Antibody Fv mutations against a Halopseudomonas xinjiangensis peptidase

Target, the peptidase or possibly one domain of it: MRCALLGALFCWPAFTYAGRDIGQDEALRLVEQGTIESLNVLIADALERFPGRFLQAELELDDGRYIYEIEIVTQERRVMELEYDAATRELLDVDEDD

Starting Fv, numbered sequentially along each chain: VH: QVQLVQSGAEVKKPGASVKVSCKASGYDFTEGRTNWVRQAPGQGLEWIGWIRSEVQLTKYNEKFKGRVTMTRDTSISTAYMELSRLRSDDTAVYYCATSGIKFGGLINYWGQGTLVTVSS VL: DIQMTQSPSSLSASVGDRVTITCKASQNIRGKVAWFQQKPGKAPKALIYSIPESLSGVPSRFSGSGSGTDFTLTISSLQPEDFATYYCQQAKRHKPTFGQGTKLEIK

Predicted complex (target, then binder):
């Protein structure tokens, strides 16, 4: 069953992170409005930089900035997390797993 | 409710191995990472490594590399940590802990801990 | 690796006091910090995963502040049950790192 099932919703309250996680429907509206780039654009950039396979992504609002957090597994079997400014496509950070 | 339930306390001799289990419930075990963190008596928290359940990828603290193996069984939502060639300074409480309902290393749930005592 | 330097290592305070515990990250982590409370014989318990707010079910006297590299946990009016050791954790990286801990004694 899903984390949202019961009162300890908890899966930990994403609600109390430093930023706010953006749901899929809101993310789509932001793309349609031109506020942020499509996620697929940033996944393609991430995989060009580090060839491998896309695992998952999240969209956050953090201090007024929309951030895509993109997780990939590389051909060298490393898990990488890339952070992009979702509006400008700027790569802000890379968390390398080795 | 999210819950991590660990196997019971262990007493080992130097040179032996220990394998601690961590059964997860109340969340999608295939998302995120299961971390292992230990705490020696009177000391702070020391990260050992993590395993990502979906793809069974691991990252180990260099201090433990070569002696630690992390595995998981997604069919029973259970993570395992095996530490080999035990020494007396490996005596500690070993915790499993989740990170990764979201990206990054944010730890949000901890198991109850497993005391591993290594003595002659 | 991102180092987290926590201070003080211990402190004593009276019920009703306002106490602060600080953590400094070795590089900018934006706001990706967590604070934990640990009582003897127990696993750590999360208090705050973002600033300034605490988690549901955590008393409102606990608050976090800071950004970039300097972070503070504040207990606005210390209660007897707040005797514990407190840890910070950076959550910017997949590899978590912890502060050394602050043991809080109640007088």
């Amino acid at each position: 069953m899903r984390c949202a099932l019961l009162g300890a919703l908890f899966c930990w309250p994403a609600f109390t992170y430093a930023g706010r996680d953006i749901g899929q429907d809101e993310a789509l509206r932001l793309v349609e409005q031109g506020t942020i780039e499509s996620l697929n654009v940033l996944i393609a950039d991430a995989l060009e930089r580090f060839p491998g396979r896309f695992l998952q992504a999240e969209l956050e609002l953090d201090d007024g900035r929309y951030i895509y957090e993109i997780e990939i597994v590389t051909q060298e079997r490393r898990v990488m997390e890339l952070e992009y400014d979702a509006a400008t496509r700027e790569l802000l950070d890379v968390d390398e797993d080795d | 409710q999210v819950q991590l339930v660990q196997s019971g306390a262990e007493v080992k001799k130097p040179g032996a191995s220990v394998k601690v289990s961590c059964k997860a419930s109340g969340y999608d075990f295939t998302e995120g990472r299961t971390n292992w963190v230990r705490q020696a008596p009177g000391q702070g928290l020391e990260w050992i490594g993590w395993i990502r359940s979906e793809v069974q990828l691991t990252k180990y603290n260099e201090k433990f590399k070569g002696r630690v193996t992390m595995t998981r069984d997604t069919s029973i939502s259970t993570a395992y940590m095996e530490l080999s060639r035990l020494r007396s300074d490996d005596t500690a409480v070993y915790y499993c802990a989740t990170s990764g309902i979201k990206f990054g290393g944010l730890i949000n749930y901890w198991g109850q801990g497993t005391l591993v005592t290594v003595s002659s | 690796d991102i180092q987290m330097t926590q201070s003080p290592s211990s402190l004593s305070a009276s019920v009703g006091d306002r106490v602060t515990i600080t953590c400094k990250a070795s590089q900018n982590i934006r706001g990706k910090v967590a604070w934990f409370q640990q009582k003897p014989g127990k696993a750590p318990k999360a208090l705050i995963y973002s600033i300034p707010e605490s988690l549901s079910g955590v008393p409102s006297r606990f608050s976090g502040s800071g950004s970039g590299t300097d972070f503070t946990l504040t207990i606005s009016s210390l209660q007897p049950e707040d005797f514990a050791t407190y840890y910070c954790q950076q959550a910017k990286r997949h590899k978590p790192t912890f502060g050394q801990g602050t043991k809080l004694e109640i007088k």

Nothing here was tested at the bench, and all structures and binding effects are model predictions.

Candidate 1 is VL Y49I, at a framework tyrosine that grazes target Thr16, Tyr17 and Ala18. Predicted affinity holds about level, so the starting design remains the baseline. The pose shifts and isoleucine brushes only Thr16, suggesting that the ring's light contacts contribute little.

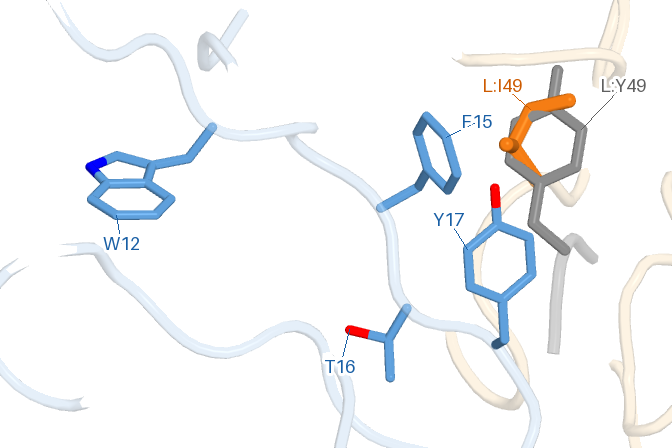
VL Y49I near target Trp12, Phe15, Thr16 and Tyr17, with the old side chain gray, the new one orange and the target blue. Throughout, dashed lines are the polar contacts of just the one model drawn; the text follows the consensus of the predictions, so the two can differ.

Candidate 2, VH K102P, replaces a CDR-H3 lysine resting against target Glu58. Computed binding hardly moves, and lysine stays. In a shifted pose, the proline backbone hydrogen-bonds to target Gln56, perhaps offsetting the lost contact.

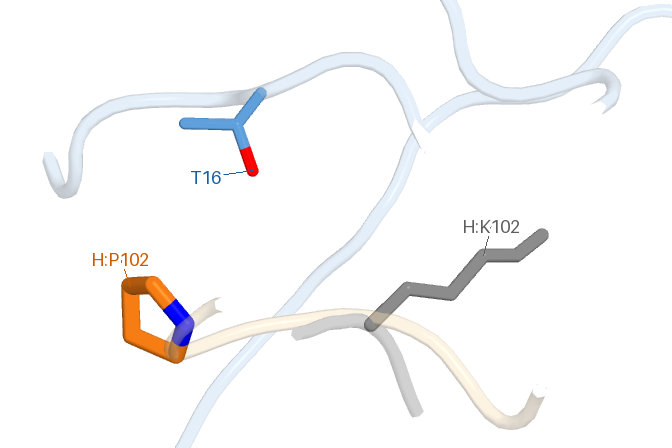
VH K102P near target Thr16, with the old binder laid onto the new pose.

Candidate 3 is VH Y109L, at a CDR-H3 tyrosine with no lasting target contact. Predicted affinity is essentially unchanged, and the baseline stands. The pose shifts, but leucine finds no steady partner either.

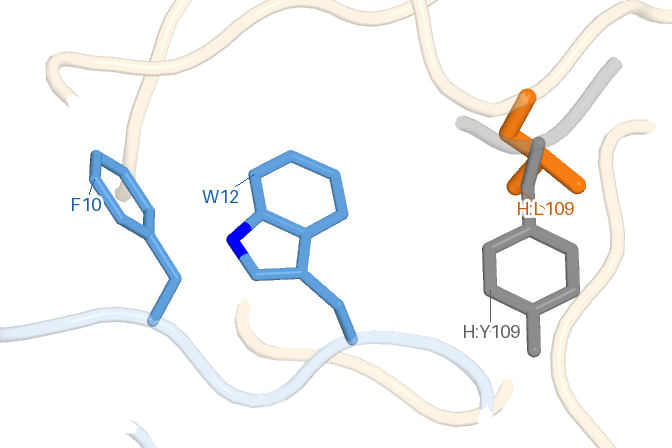
VH Y109L with target Phe10 and Trp12.

Candidate 4, VL K92S, changes a CDR-L3 lysine that forms salt bridges with target Glu83 and Asp93. Predicted affinity falls, so lysine is kept. The variant cannot be placed reliably on the target, but serine probably lacks both the reach and the charge to pair with those acids.

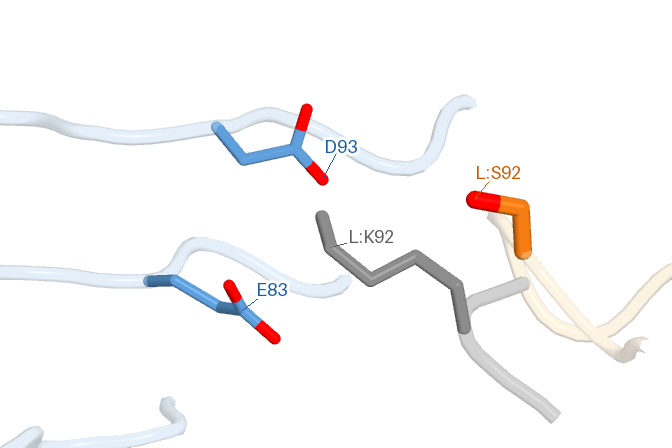
VL K92S laid onto the earlier pose, beside target Glu83 and Asp93.

Candidate 5 combines VH F103L/VL K32H. Phe103 in CDR-H3 only skims target Glu58, while Lys32 in CDR-L1 pairs with target Glu60 and Glu69. Computed binding goes up sharply, making this the baseline. In a new pose, Leu103 lies against target Gln56, Ala57, Glu58, Glu69, Glu71 and Glu81, with a backbone hydrogen bond to Glu58. His32 hydrogen-bonds to Glu60. Leucine may fit snugly among the glutamates' nonpolar stems, though this candidate cannot separate the two mutations.

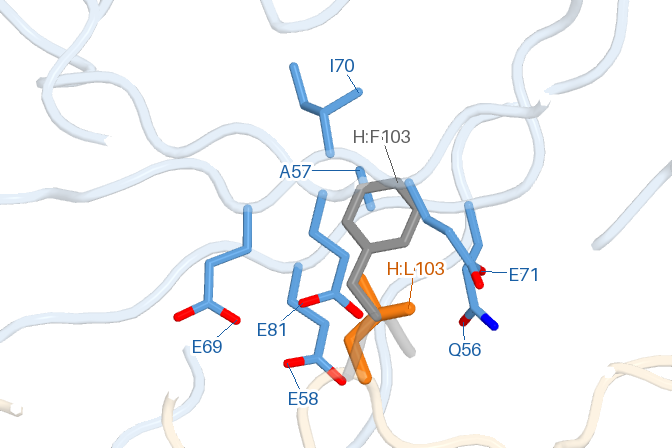
VH F103L among target Gln56, Ala57, Glu58, Glu69, Ile70, Glu71 and Glu81.

Candidate 6 is VH R52N/VL R30P. Arg52 in CDR-H2 lies against and pairs with target Glu71; Arg30 in CDR-L1 forms salt bridges with target Glu60, Asp62, Glu69 and Glu83. Predicted affinity decreases greatly, and both arginines stay. No dependable pose emerges. Losing two positive charges opposite an acidic surface is a likely cause, and proline may also distort its loop.

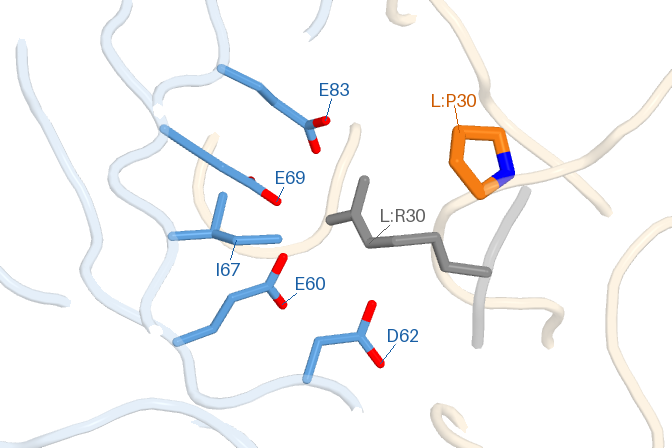
VL R30P laid onto the earlier pose, near target Glu60, Asp62, Ile67, Glu69 and Glu83.

Candidate 7, VH L103P, replaces the leucine nestled among the target glutamates and bonded through its backbone to Glu58. Computed binding goes down steeply, and leucine is retained. The pose is uncertain. Proline has less reach, a constrained backbone and no amide hydrogen, any of which could spoil the fit.

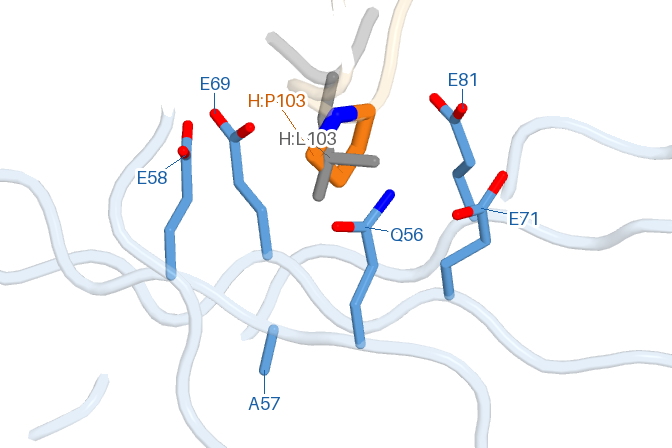
VH L103P with target Gln56, Ala57, Glu58, Glu69, Glu71 and Glu81.

Candidate 8 is VH L57V, at a CDR-H2 leucine touching target Arg77 and Val79. Predicted affinity rises, and valine joins the baseline. It touches the same two residues, so the contacts do not explain the gain. A shorter side chain may let the loop sit more comfortably.

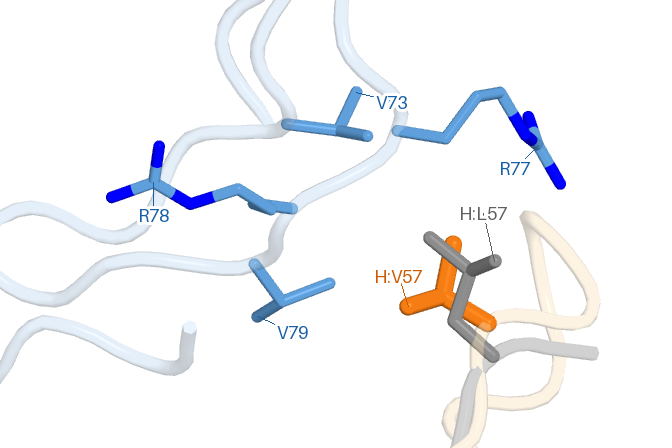
VH L57V beside target Val73, Arg77, Arg78 and Val79.

Candidate 9 is VH R33N/V55T. Arg33 in CDR-H1 pairs with target Glu71, and Val55 in CDR-H2 touches target Leu55 and Val73 while its backbone bonds to Arg77. A large decrease in predicted affinity leaves the baseline as it is. Thr55 keeps valine's contacts, but Asn33 has no steady partner, and VH Glu31 loses its backbone bond to target Gln56. The missing salt bridge is the likelier cause, though a hydroxyl on a nonpolar patch could also cost something.

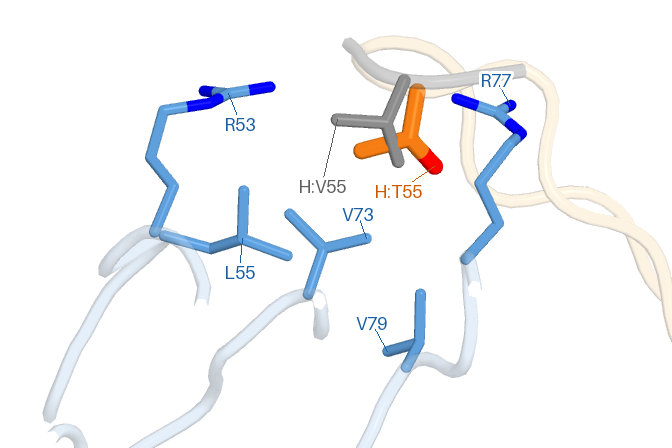
VH V55T near target Arg53, Leu55, Val73, Arg77 and Val79.

Candidate 10 joins VH R52Y/VL Y49I. Arg52 pairs with target Glu71 and touches Val79, while Tyr49 rests on target Ala18. Predicted affinity falls a long way, and neither mutation is kept. Tyr52 touches target Leu55 instead, Ile49 makes no steady contact, and VH Lys102 loses a salt bridge to target Glu58. Since Y49I alone was neutral on the starting design, suspicion rests mainly on losing the arginine.

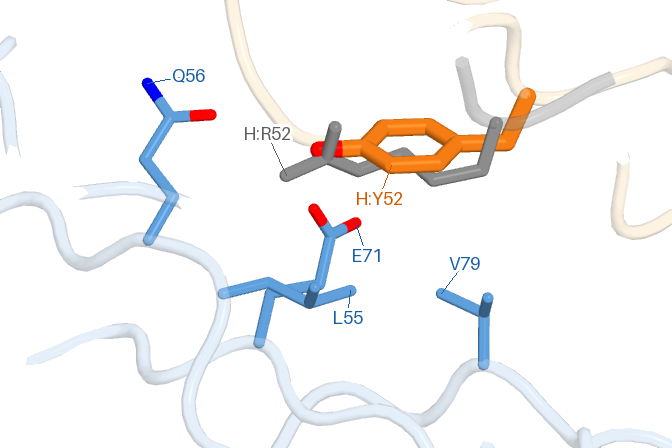
VH R52Y with target Leu55, Gln56, Glu71 and Val79.

Candidate 11, VH V57Y, changes the valine lying on target Arg77 and Val79. Computed binding goes down markedly, so valine stays. Tyrosine touches the same pair, but backbone bonds from VH Val55 to target Arg77 and from VH Ile101 to target Gln56 disappear. With valine ahead of both leucine and tyrosine, space here seems limited.

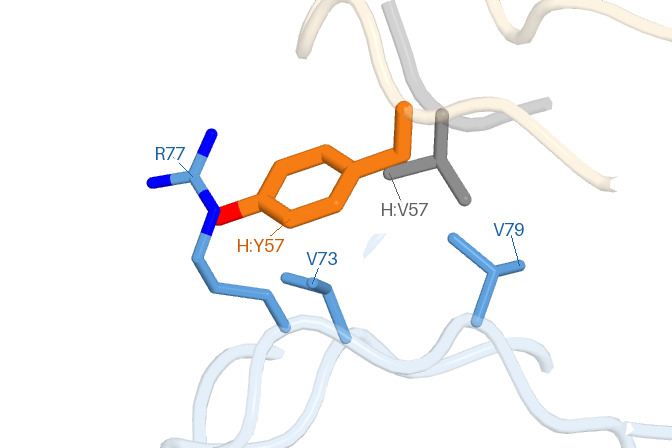
VH V57Y against target Val73, Arg77 and Val79.

Candidate 12 is VL H94K. This CDR-L3 histidine touches target Val79, Met80, Glu81 and Asp95, hydrogen-bonding to Glu81 and, through its backbone, to Asp95. Predicted affinity increases, and lysine enters the baseline. It keeps the backbone bond, adds a salt bridge to Asp95 and hydrogen-bonds to the backbone of Val79 and Asp95. A flexible, fully charged side chain plausibly suits this acidic site better, even though VH Arg33 gives up its pairing with target Glu71.

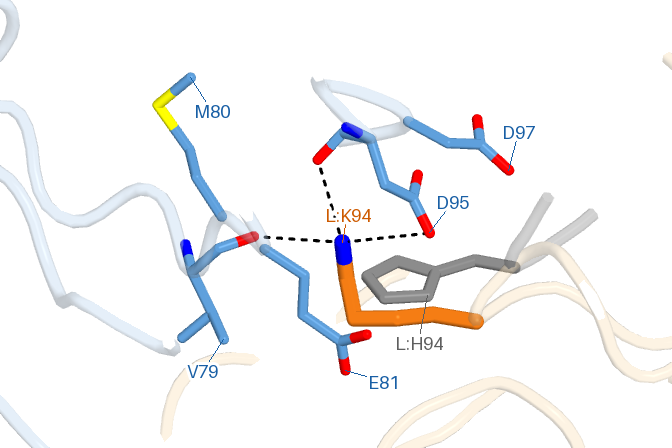
VL H94K among target Val79, Met80, Glu81, Asp95 and Asp97.

Candidate 13, VH R33P, replaces an arginine now paired with target Glu81. Predicted affinity decreases sharply, and arginine remains. Proline makes no lasting contact, and VL Lys94 pairs with target Glu71 and Glu81 while losing its hydrogen bonds to the backbone of Val79 and Asp95. Together with candidate 9, this suggests a need for positive charge here, though proline may also strain the loop.

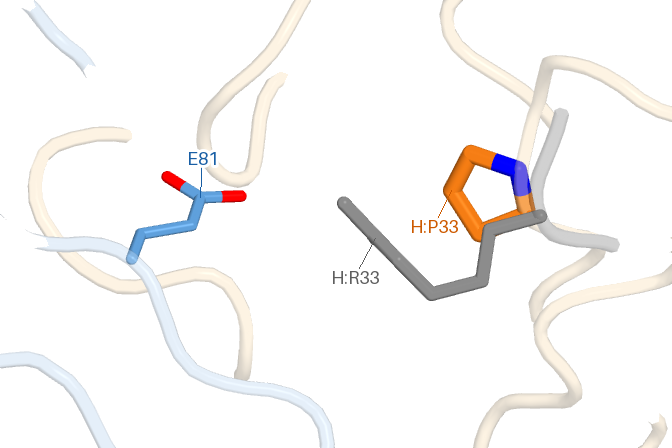
VH R33P near target Glu81.

Candidate 14 is VL I51A, at a CDR-L2 isoleucine without a steady target partner. Computed binding is much the same, and the baseline holds. The pose shifts and alanine also lacks a partner, so bulk here appears dispensable.

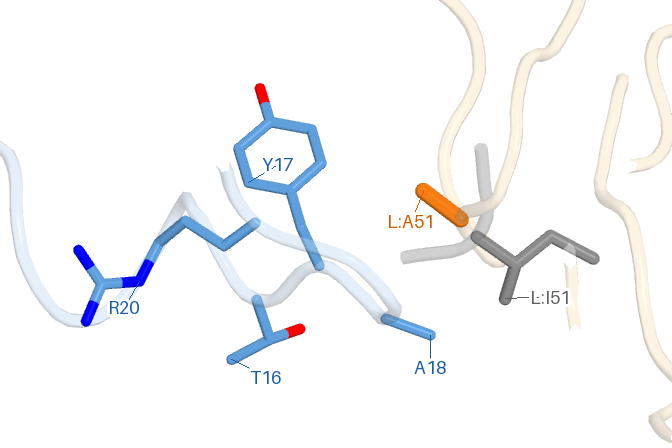
VL I51A with target Thr16, Tyr17, Ala18 and Arg20.

Candidate 15, VH N108D, alters a CDR-H3 asparagine that has no stable target contact in the baseline. Predicted affinity falls steeply, so asparagine is kept. In a shifted pose, aspartate touches target Tyr17 and VH Arg33 regains target Glu71. These contacts do not account for the loss; the added negative charge may repel the acidic target or unsettle the loop.

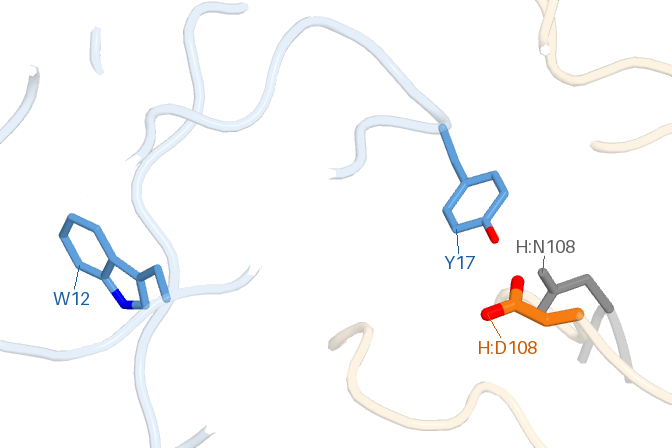
VH N108D near target Trp12 and Tyr17.

Candidate 16 is VH L103F, restoring the original residue where leucine sits among the target glutamates. Computed binding goes down by a wide margin, and leucine stays. Phenylalanine keeps all of leucine's contacts and adds target Ile70, but the pose shifts and VH Lys102 loses its salt bridge to target Glu58. The ring may fit less well despite touching more. Because VL His32 is still present, this shows that Leu103 itself matters to the prediction.

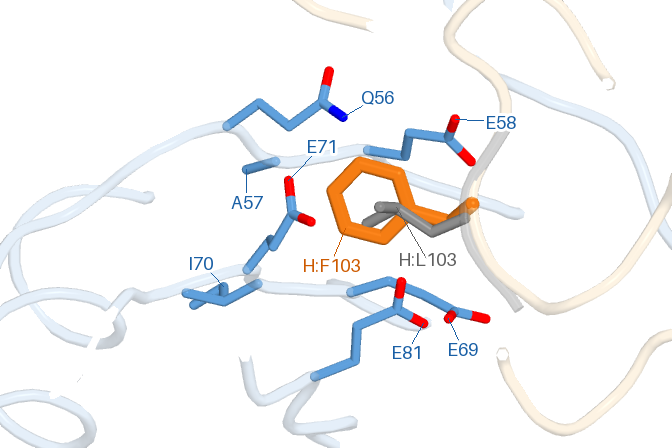
VH L103F among target Gln56, Ala57, Glu58, Glu69, Ile70, Glu71 and Glu81.

Candidate 17, VL I51V, revisits the CDR-L2 isoleucine that lacks steady contact. Predicted affinity shows no clear change, and the mutation is not carried forward. Valine just brushes target Ala18 and Gly19, probably too lightly to matter.

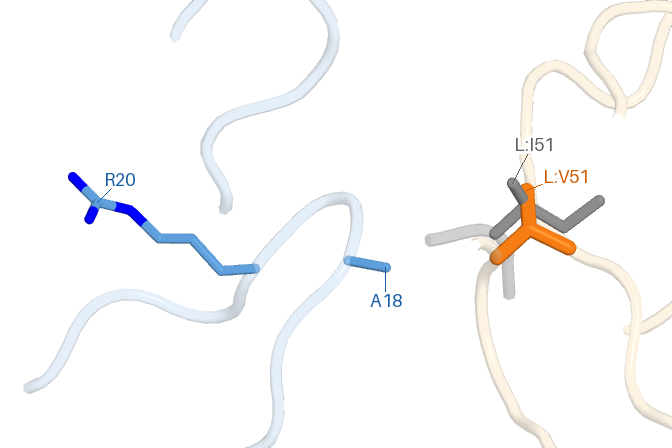
VL I51V near target Ala18 and Arg20.

Candidate 18 is VL I51E, at the same unpartnered isoleucine. Computed binding stays roughly even, leaving the baseline in place. The pose shifts and glutamate grazes target Thr16. Tolerance of alanine, valine and glutamate suggests a peripheral position.

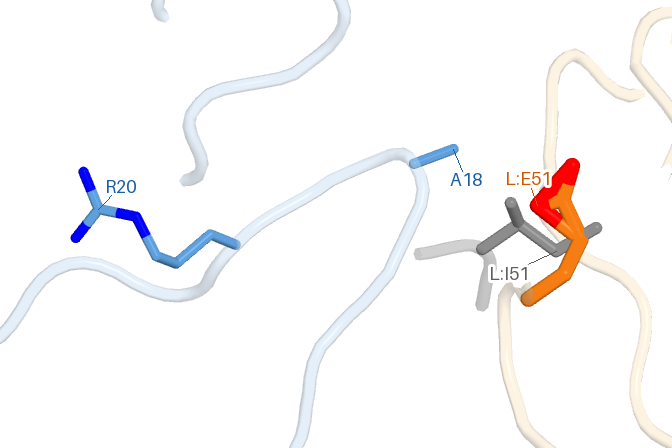
VL I51E with target Ala18 and Arg20.

The best design is candidate 12, carrying VH L57V/F103L and VL K32H/H94K. Its predicted affinity is far above the start's, and its interface is modelled with confidence.

Final sequence: VH: QVQLVQSGAEVKKPGASVKVSCKASGYDFTEGRTNWVRQAPGQGLEWIGWIRSEVQVTKYNEKFKGRVTMTRDTSISTAYMELSRLRSDDTAVYYCATSGIKLGGLINYWGQGTLVTVSS VL: DIQMTQSPSSLSASVGDRVTITCKASQNIRGHVAWFQQKPGKAPKALIYSIPESLSGVPSRFSGSGSGTDFTLTISSLQPEDFATYYCQQAKRKKPTFGQGTKLEIK

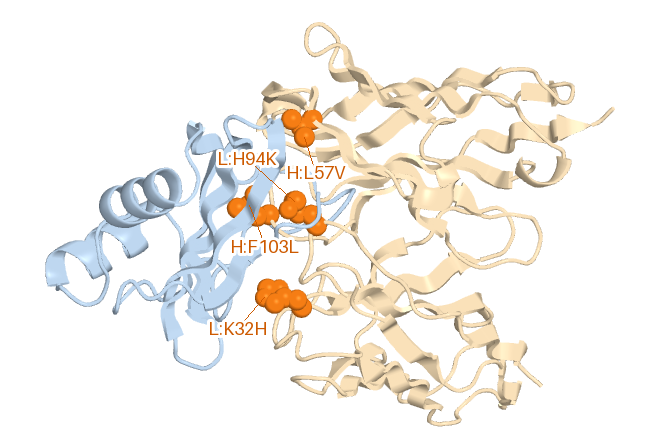
The final complex, with the target pale blue, the binder pale orange and the side chains that differ from the start as orange spheres.

Against this target's acidic strands, the predictions favor long, positively charged side chains. VH Arg33 meets target Glu81, VL Lys92 meets Glu83 and Asp93, and VL Lys94 meets Asp95. VH Arg52, opposite target Glu71, and VL Arg30, opposite Glu60, Asp62 and Glu83, also look important, though each was changed only alongside another mutation. Not every charge appears essential: VH Lys102 could be replaced in the starting design, and VL Lys32 gave way to histidine.

The predictions also favor closely fitted aliphatic residues: leucine at VH 103, with its backbone bonded to target Glu58, and valine at VH 57, against target Arg77 and Val79. They disfavor aromatic rings at either site, proline at VH 33 or 103, serine at VL 92 and aspartate at VH 108. Single mutations at the peripheral positions VL 49, VL 51 and VH 109 make little computed difference.